Mutating a minibinder against an alphaproteobacterial sodium:proton antiporter

The target, a sodium:proton antiporter from Alphaproteobacteria (possibly just one domain of it): MTRLFAWTRLLLIFLRELALATWDTIKAVLGATHKLSPAILAVPLDLRSDAAITLFANMVTLTPGTTSLEVSEDKRTLYVHCLDAPDPEAAIRGMKSSLERAVMEALP

The starting binder, 74 residues long: VSEEVRRIIRAAYDAFDAMREMVEAAERIVDDAGGDDEKRELLRDARNSVERSEEFGPFLARKIIRADEERQRA

Modelled complex:
Amino acid sequence: MTRLFAWTRLLLIFLRELALATWDTIKAVLGATHKLSPAILAVPLDLRSDAAITLFANMVTLTPGTTSLEVSEDKRTLYVHCLDAPDPEAAIRGMKSSLERAVMEALP
Amino acid sequence: VSEEVRRIIRAAYDAFDAMREMVEAAERIVDDAGGDDEKRELLRDARNSVERSEEFGPFLARKIIRADEERQRA
């Protein structure tokens, strides 16, 4: 029961993040202003297992505008390239509060 | 597999399809307007992400289906 809800929630959160990022890309391309603020984010990981970190990193890369670059040697940080992160701390908080939390609940 | 899990998975695949269609529509608008390479590249990245996410969908679906079947087994 709990595993069913956790995996289903992960799917729904991933779909939401994918849709929002896709829509943001379309708006940027079709809008009057087209400014990107590229950044490399140092995302502190609460995930501890290799499987959970790998899943999270893969899902980040599947999201438009973000690419997982490397997990630090101590497995405490995921480095992510963002095409557009004008507020890097908000982007980090968003990844942690939605996708990372959902992965943690699906793969404890 | 319960009917609710089947509906959720179908809705997810419909959502992937809708996102892909939205990106394709934006690509046509940019191409018709004689858009620049930067706009095309951004849309190509978005298309690739949606298409790869559709390929990832079966992995998530299998996890959900397996969890539902384990819940139903005595």

The site is mostly helical and hydrophobic. It runs from target R3, L4 and W7 through L11, F14, L15 and L18 to T22, I26, V29 and L30, and also takes in target L55, M59, L62 and a loop containing P64. The binder meets it with two helices, the first supplying contacts from I8 to I29 and the second from K39 to R71.

All structures and changes in binding here are computed, not measured. Each variant is built on the best design so far, the incumbent, and compared with it. Mutations are always in the binder.

The first mutation is M19I, in helix 1, where methionine rests against target L18 and A19. Now, when it comes to M19I, predicted binding gets better, and this variant becomes the incumbent. Isoleucine keeps those partners and adds target T22. Elsewhere, binder A15 and F16 pick up target L15 and L11 respectively, binder S53 gains a hydrogen bond to the target L62 backbone, and binder A46 eases off target T25. The stiffer, branched side chain may seat the helix more snugly.

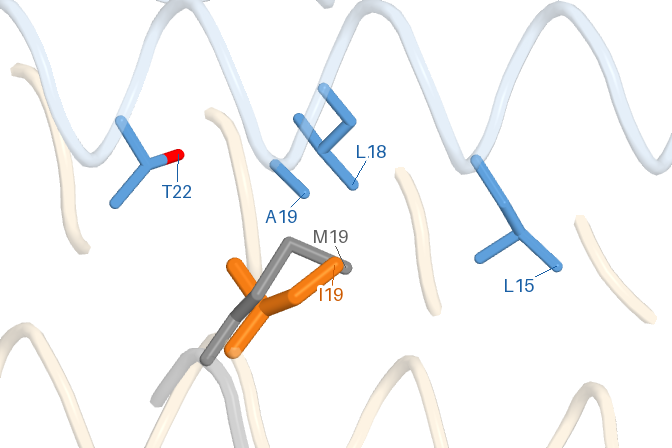
M19I beside target L15, L18, A19 and T22, with the old side chain in gray, the new one in orange and target residues in blue. Dashes in these pictures mark polar contacts in a single prediction; a bond that most other predictions lack is treated as absent in the text.

A15S and F16L come together. Binder A15 touches target L15, while binder F16 spans target L11, F14, L15 and L18. If both are made, binding is predicted to be poorer, so the incumbent stays. Serine has no stable partner and leucine reaches only target L15. Helix 2 trades the S53 hydrogen bond for others to the target backbone. Lost hydrophobic coverage is a plausible cause, though the two mutations cannot be separated.

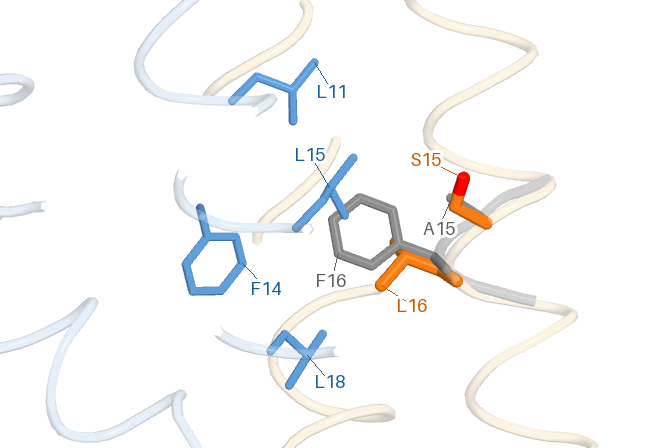
F16L and A15S, shown with target L11, F14, L15 and L18.

A46G removes a helix 2 methyl group that only grazes target T25 and P64. The variant's predicted affinity decreases, and it is dropped. Glycine retains just a faint contact with target P64. With so little contact lost, glycine's tendency to destabilize helices may be part of the cost.

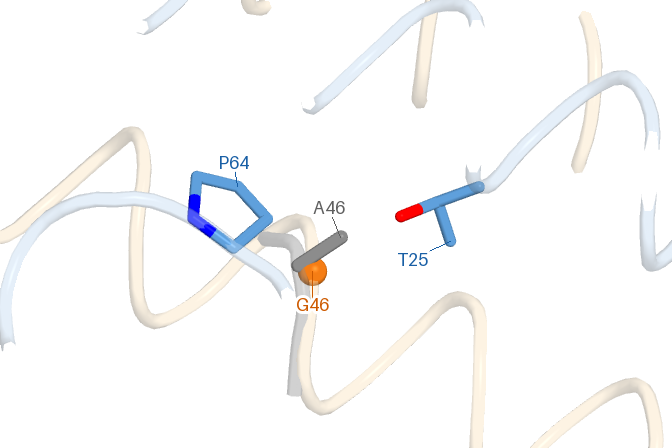
A46G next to target T25 and P64.

R52E reverses the charge of a side chain that brushes target L62. Should the binder carry R52E, its affinity is expected to hold steady, so arginine stays. Glutamate brushes the same leucine, which suggests that charge matters little at this fringe position.

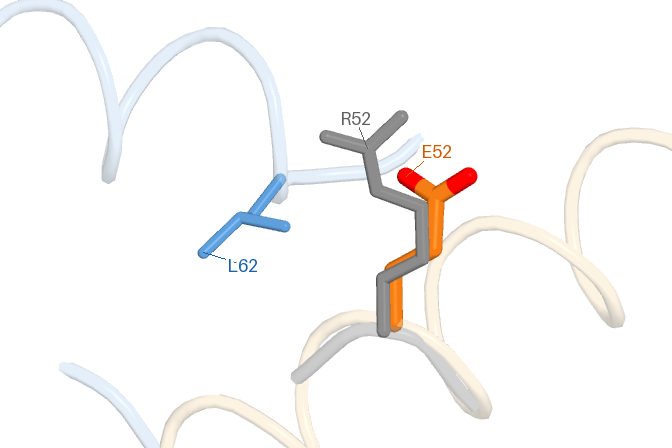
R52E alongside target L62.

E70L replaces the glutamate that forms a salt bridge with target R3. By prediction, E70L makes the binder neither tighter nor looser than the incumbent, and it is not kept. Leucine finds no lasting contact. The bridge may be worth little because water competes for both charges.

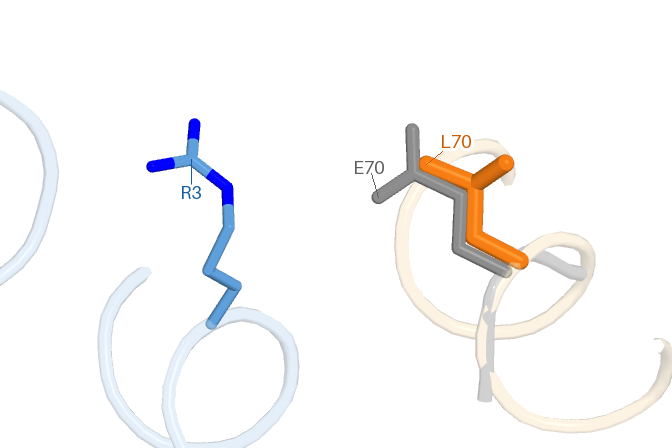
E70L with target R3.

F56I changes a helix 2 ring that lies against target F14, L55, M59 and L62. Think of F56I as neutral for modelled binding, with the incumbent unchanged. Isoleucine holds all of these but target L55. Binder L60 gains target M59, while binder F16 loses target L11. A smaller hydrophobic side chain seems sufficient here.

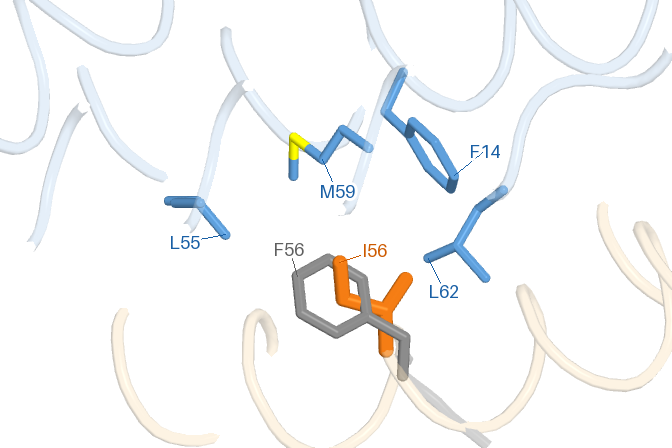
F56I among target F14, L55, M59 and L62.

S53A removes the hydroxyl from a serine that sits against target F14 and L18 and hydrogen bonds to the target L62 backbone. When it comes to S53A, predicted binding gets better, and the mutation joins M19I in the incumbent. Alanine keeps the packing without the hydrogen bond. That bond probably does not repay the cost of burying a polar group among greasy ones, and alanine also favors a helix more than serine does.

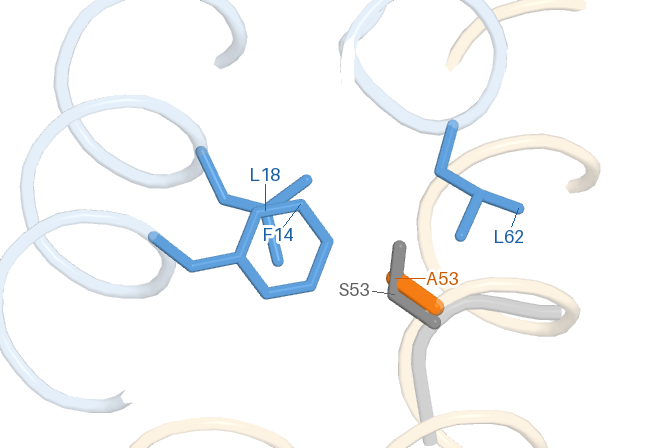
S53A near target F14, L18 and L62.

M22A and K63M alter one residue on each helix. Binder M22 contacts target W23 and I26, and binder K63 lies along target W7. If this pair is made, computed binding is comparable, and neither is carried forward. Alanine merely skims target I26, while the new methionine keeps target W7. Binder V50 and F59 gain target L18 and W7 respectively, perhaps offsetting the loss.

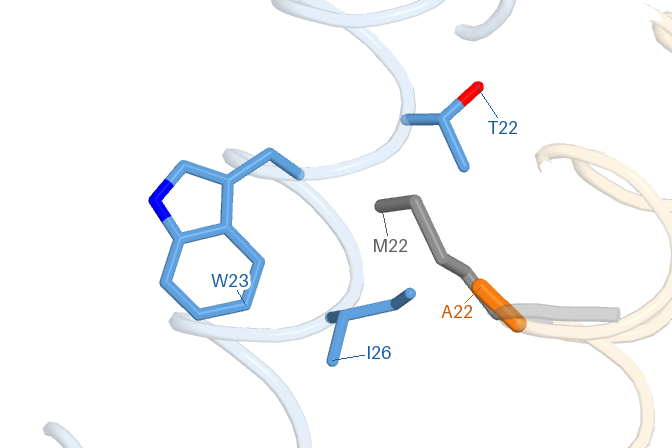
M22A, shown with target T22, W23 and I26.

I8L and A53M are next, with binder I8 touching target T8 and binder A53 tucked against target F14 and L18. This variant's predicted affinity decreases sharply, and it is discarded. Leucine still meets target T8, but methionine keeps only target L18. Binder F16 and A26 lose target L11 and I26 respectively, while binder E38, K39 and D45 find new partners. Methionine may be too bulky and shift the binder, although I8L could contribute.

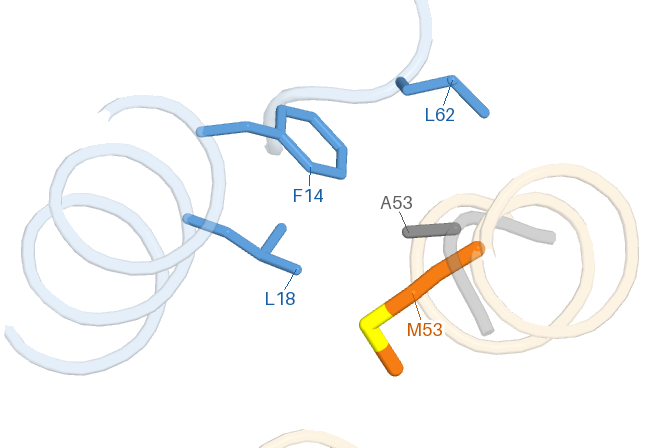
A53M beside target F14, L18 and L62.

I19G strips away the side chain that contacts target L18, A19 and T22. Should the binder carry I19G, its affinity is predicted to fall steeply, so isoleucine stays. Glycine holds nothing on the target, and binder A15, F16 and M22 lose contacts too, though F59 gains target W7. An empty space and a floppier helix probably weaken this whole stretch.

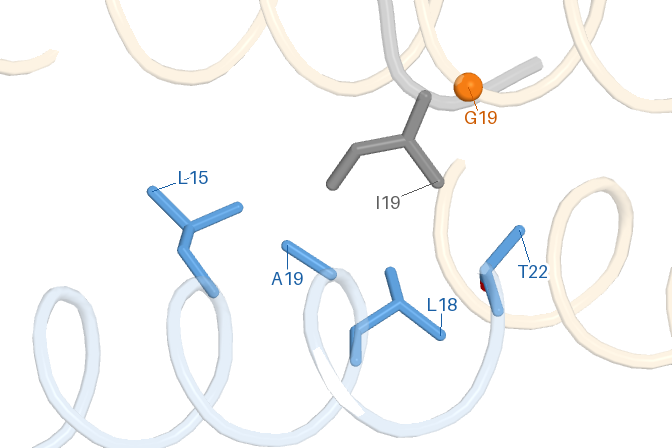
I19G with target L15, L18, A19 and T22.

M22F puts a ring where methionine meets target W23 and I26. In the model, M22F makes the binder neither tighter nor looser, and the incumbent stands. Phenylalanine keeps target I26 but not W23, with small contact changes along helix 2. As with the M22A pair, contact with that tryptophan looks dispensable.

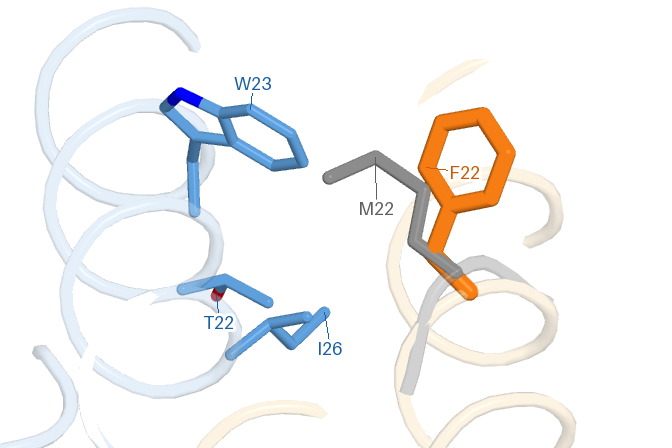
M22F next to target T22, W23 and I26.

L43W and A53M enlarge two helix 2 residues, the first resting on target V29 and the second on target F14 and L18. Think of this pair as a large downgrade to predicted binding, and one that is left behind. Tryptophan only grazes target I26 and V29. Methionine keeps alanine's partners, but binder F16 loses target L11 and F14, and new contacts at target V29 and L36 do not make up for it. Both variants containing A53M fare badly, which suggests crowding there, though neither isolates it.

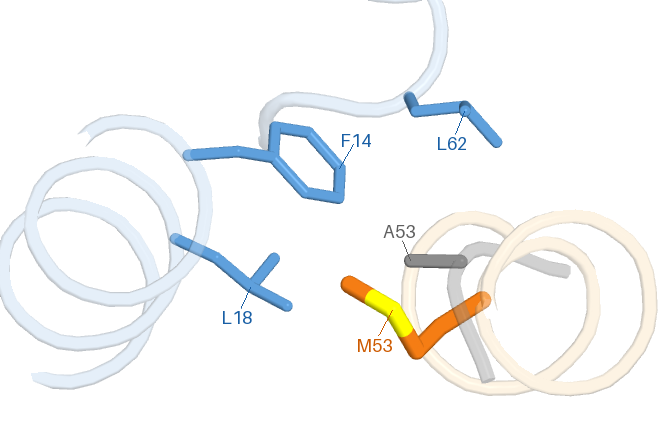
A53M, shown against target F14, L18 and L62.

F16M and S49L change the ring covering target L11, F14, L15 and L18 and the serine beside target P64. Now, with this pair, predicted binding gets much worse, and the incumbent remains. Methionine touches only target L15, while leucine keeps target P64. Binder A15 and M22 also lose contacts, although binder F56 gains target F14. The echo of the F16L pair points toward the missing ring, but S49L may share the blame.

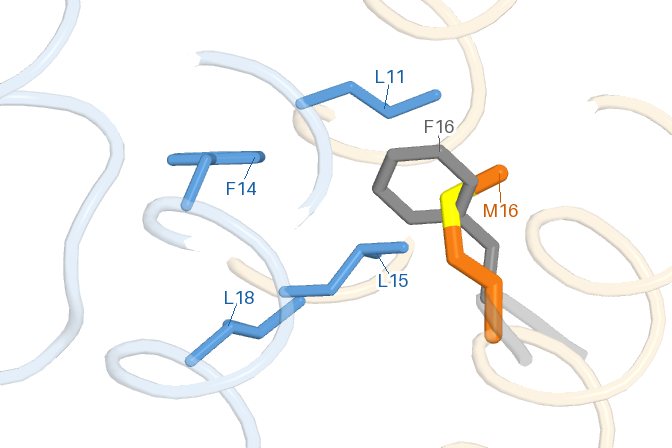
F16M among target L11, F14, L15 and L18.

A46L and S49N sit about a turn apart on helix 2. The alanine is just within reach of target T25 and P64, and the serine leans on that proline. If both are made, binding is expected to be better, and they join M19I and S53A in the incumbent. Leucine nestles against target T22, T25, I26 and P64. Asparagine keeps target P64 and hydrogen bonds to the target L62 backbone. Binder M22 also gains target T22, while binder D68 loses target L4. Filling spare room and pairing with the backbone could each help, and their shares are unknown.

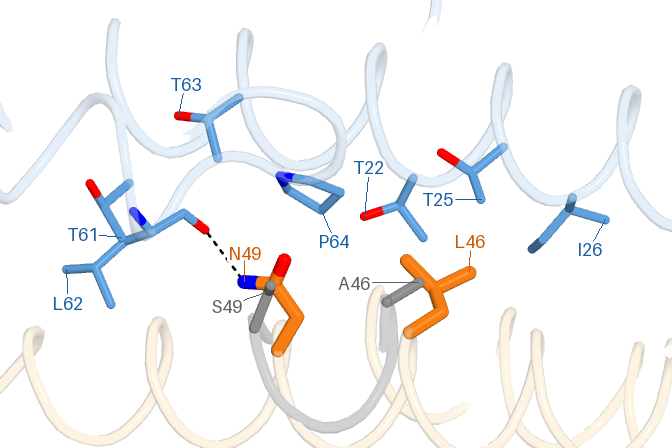
A46L and S49N with target T22, T25, I26 and T61 through P64.

L42Q and K63M replace a leucine on target V29 and a lysine on target W7. The variant's computed affinity is maintained, and it is not adopted. Both new side chains keep the old partners, and binder F59 adds target W7. Their carbon chains probably offer similar surfaces for packing.

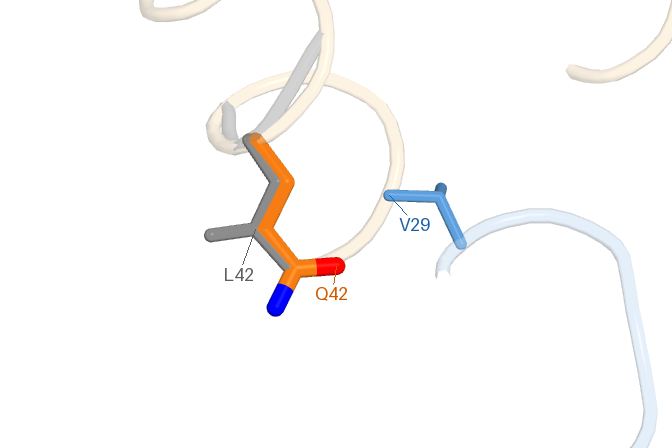
L42Q beside target V29.

L42Q then comes alone, again replacing the leucine against target V29. Should the binder carry only L42Q, its predicted affinity holds steady, and leucine stays. Glutamine still contacts the valine, so this position appears to tolerate a polar tip. It also seems unlikely that the previous pair hides large opposing effects.

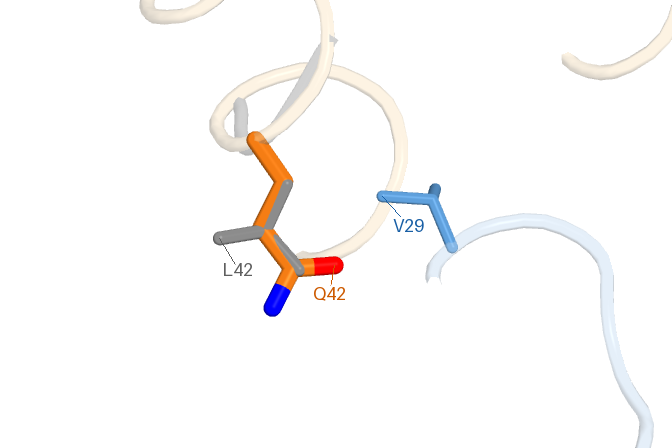
L42Q, shown with target V29.

K63R keeps the positive charge on the residue lying along target W7. K63R is predicted to make the binder neither tighter nor looser, so lysine remains. Arginine meets the same ring. Lysine, methionine and arginine all serve here, suggesting that a long side chain suffices with or without a charge.

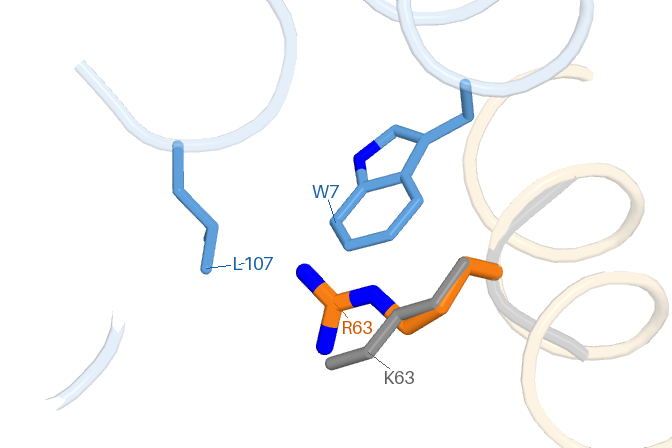
K63R with target W7 and L107.

A11G changes a helix 1 alanine that has no persistent contact with the target. Think of A11G as neutral for predicted binding, leaving the incumbent as it is. Glycine has no partner either. Set beside binder positions 19 and 46, this suggests that the cost of glycine depends on where it sits.

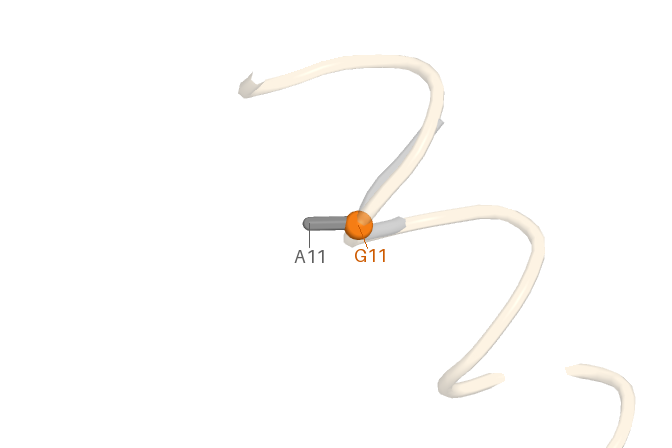
A11G, with no target residue close enough to draw.

N48F replaces a helix 2 asparagine that does not engage the target. When it comes to N48F, modelled binding stays where it is, and the mutation is not kept. The ring also goes without a partner, and added hydrophobic surface presumably helps only where it can be buried.

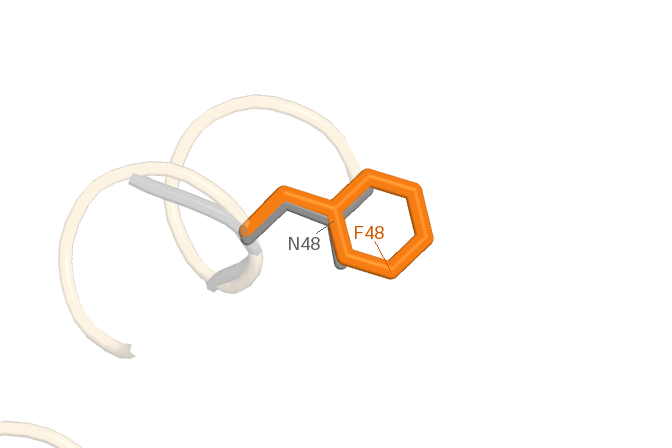
N48F, with no target residue near enough to show.

The best design overall carries M19I, A46L, S49N and S53A. It is predicted to bind far better than the start, and its interface is modelled with confidence.

Its sequence: VSEEVRRIIRAAYDAFDAIREMVEAAERIVDDAGGDDEKRELLRDLRNNVERAEEFGPFLARKIIRADEERQRA

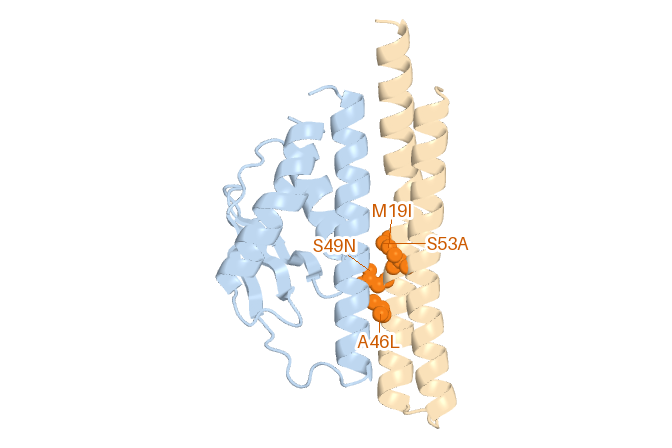
The whole final complex, with the target in pale blue, the binder in pale orange and the side chains that differ from the start as orange spheres.

For this target, the predictions favor hydrophobic side chains sized to the middle of the site. On helix 1, that means an aromatic F16 across target L11, F14, L15 and L18, and a branched I19 against target L18, A19 and T22. On helix 2, it means a small, nonpolar A53 against target F14 and L18. It also means the binder pair L46 and N49, with leucine filling the space between target T22, T25, I26 and P64 and asparagine bonding to the target L62 backbone.

The predictions are more forgiving at binder positions 22, 42, 52, 56 and 63, and they do not require the salt bridge from binder E70. They argue against glycine at binder 19 or 46 and, on the evidence of paired mutations, against giving up the ring at binder 16 or putting a side chain as large as methionine at binder 53.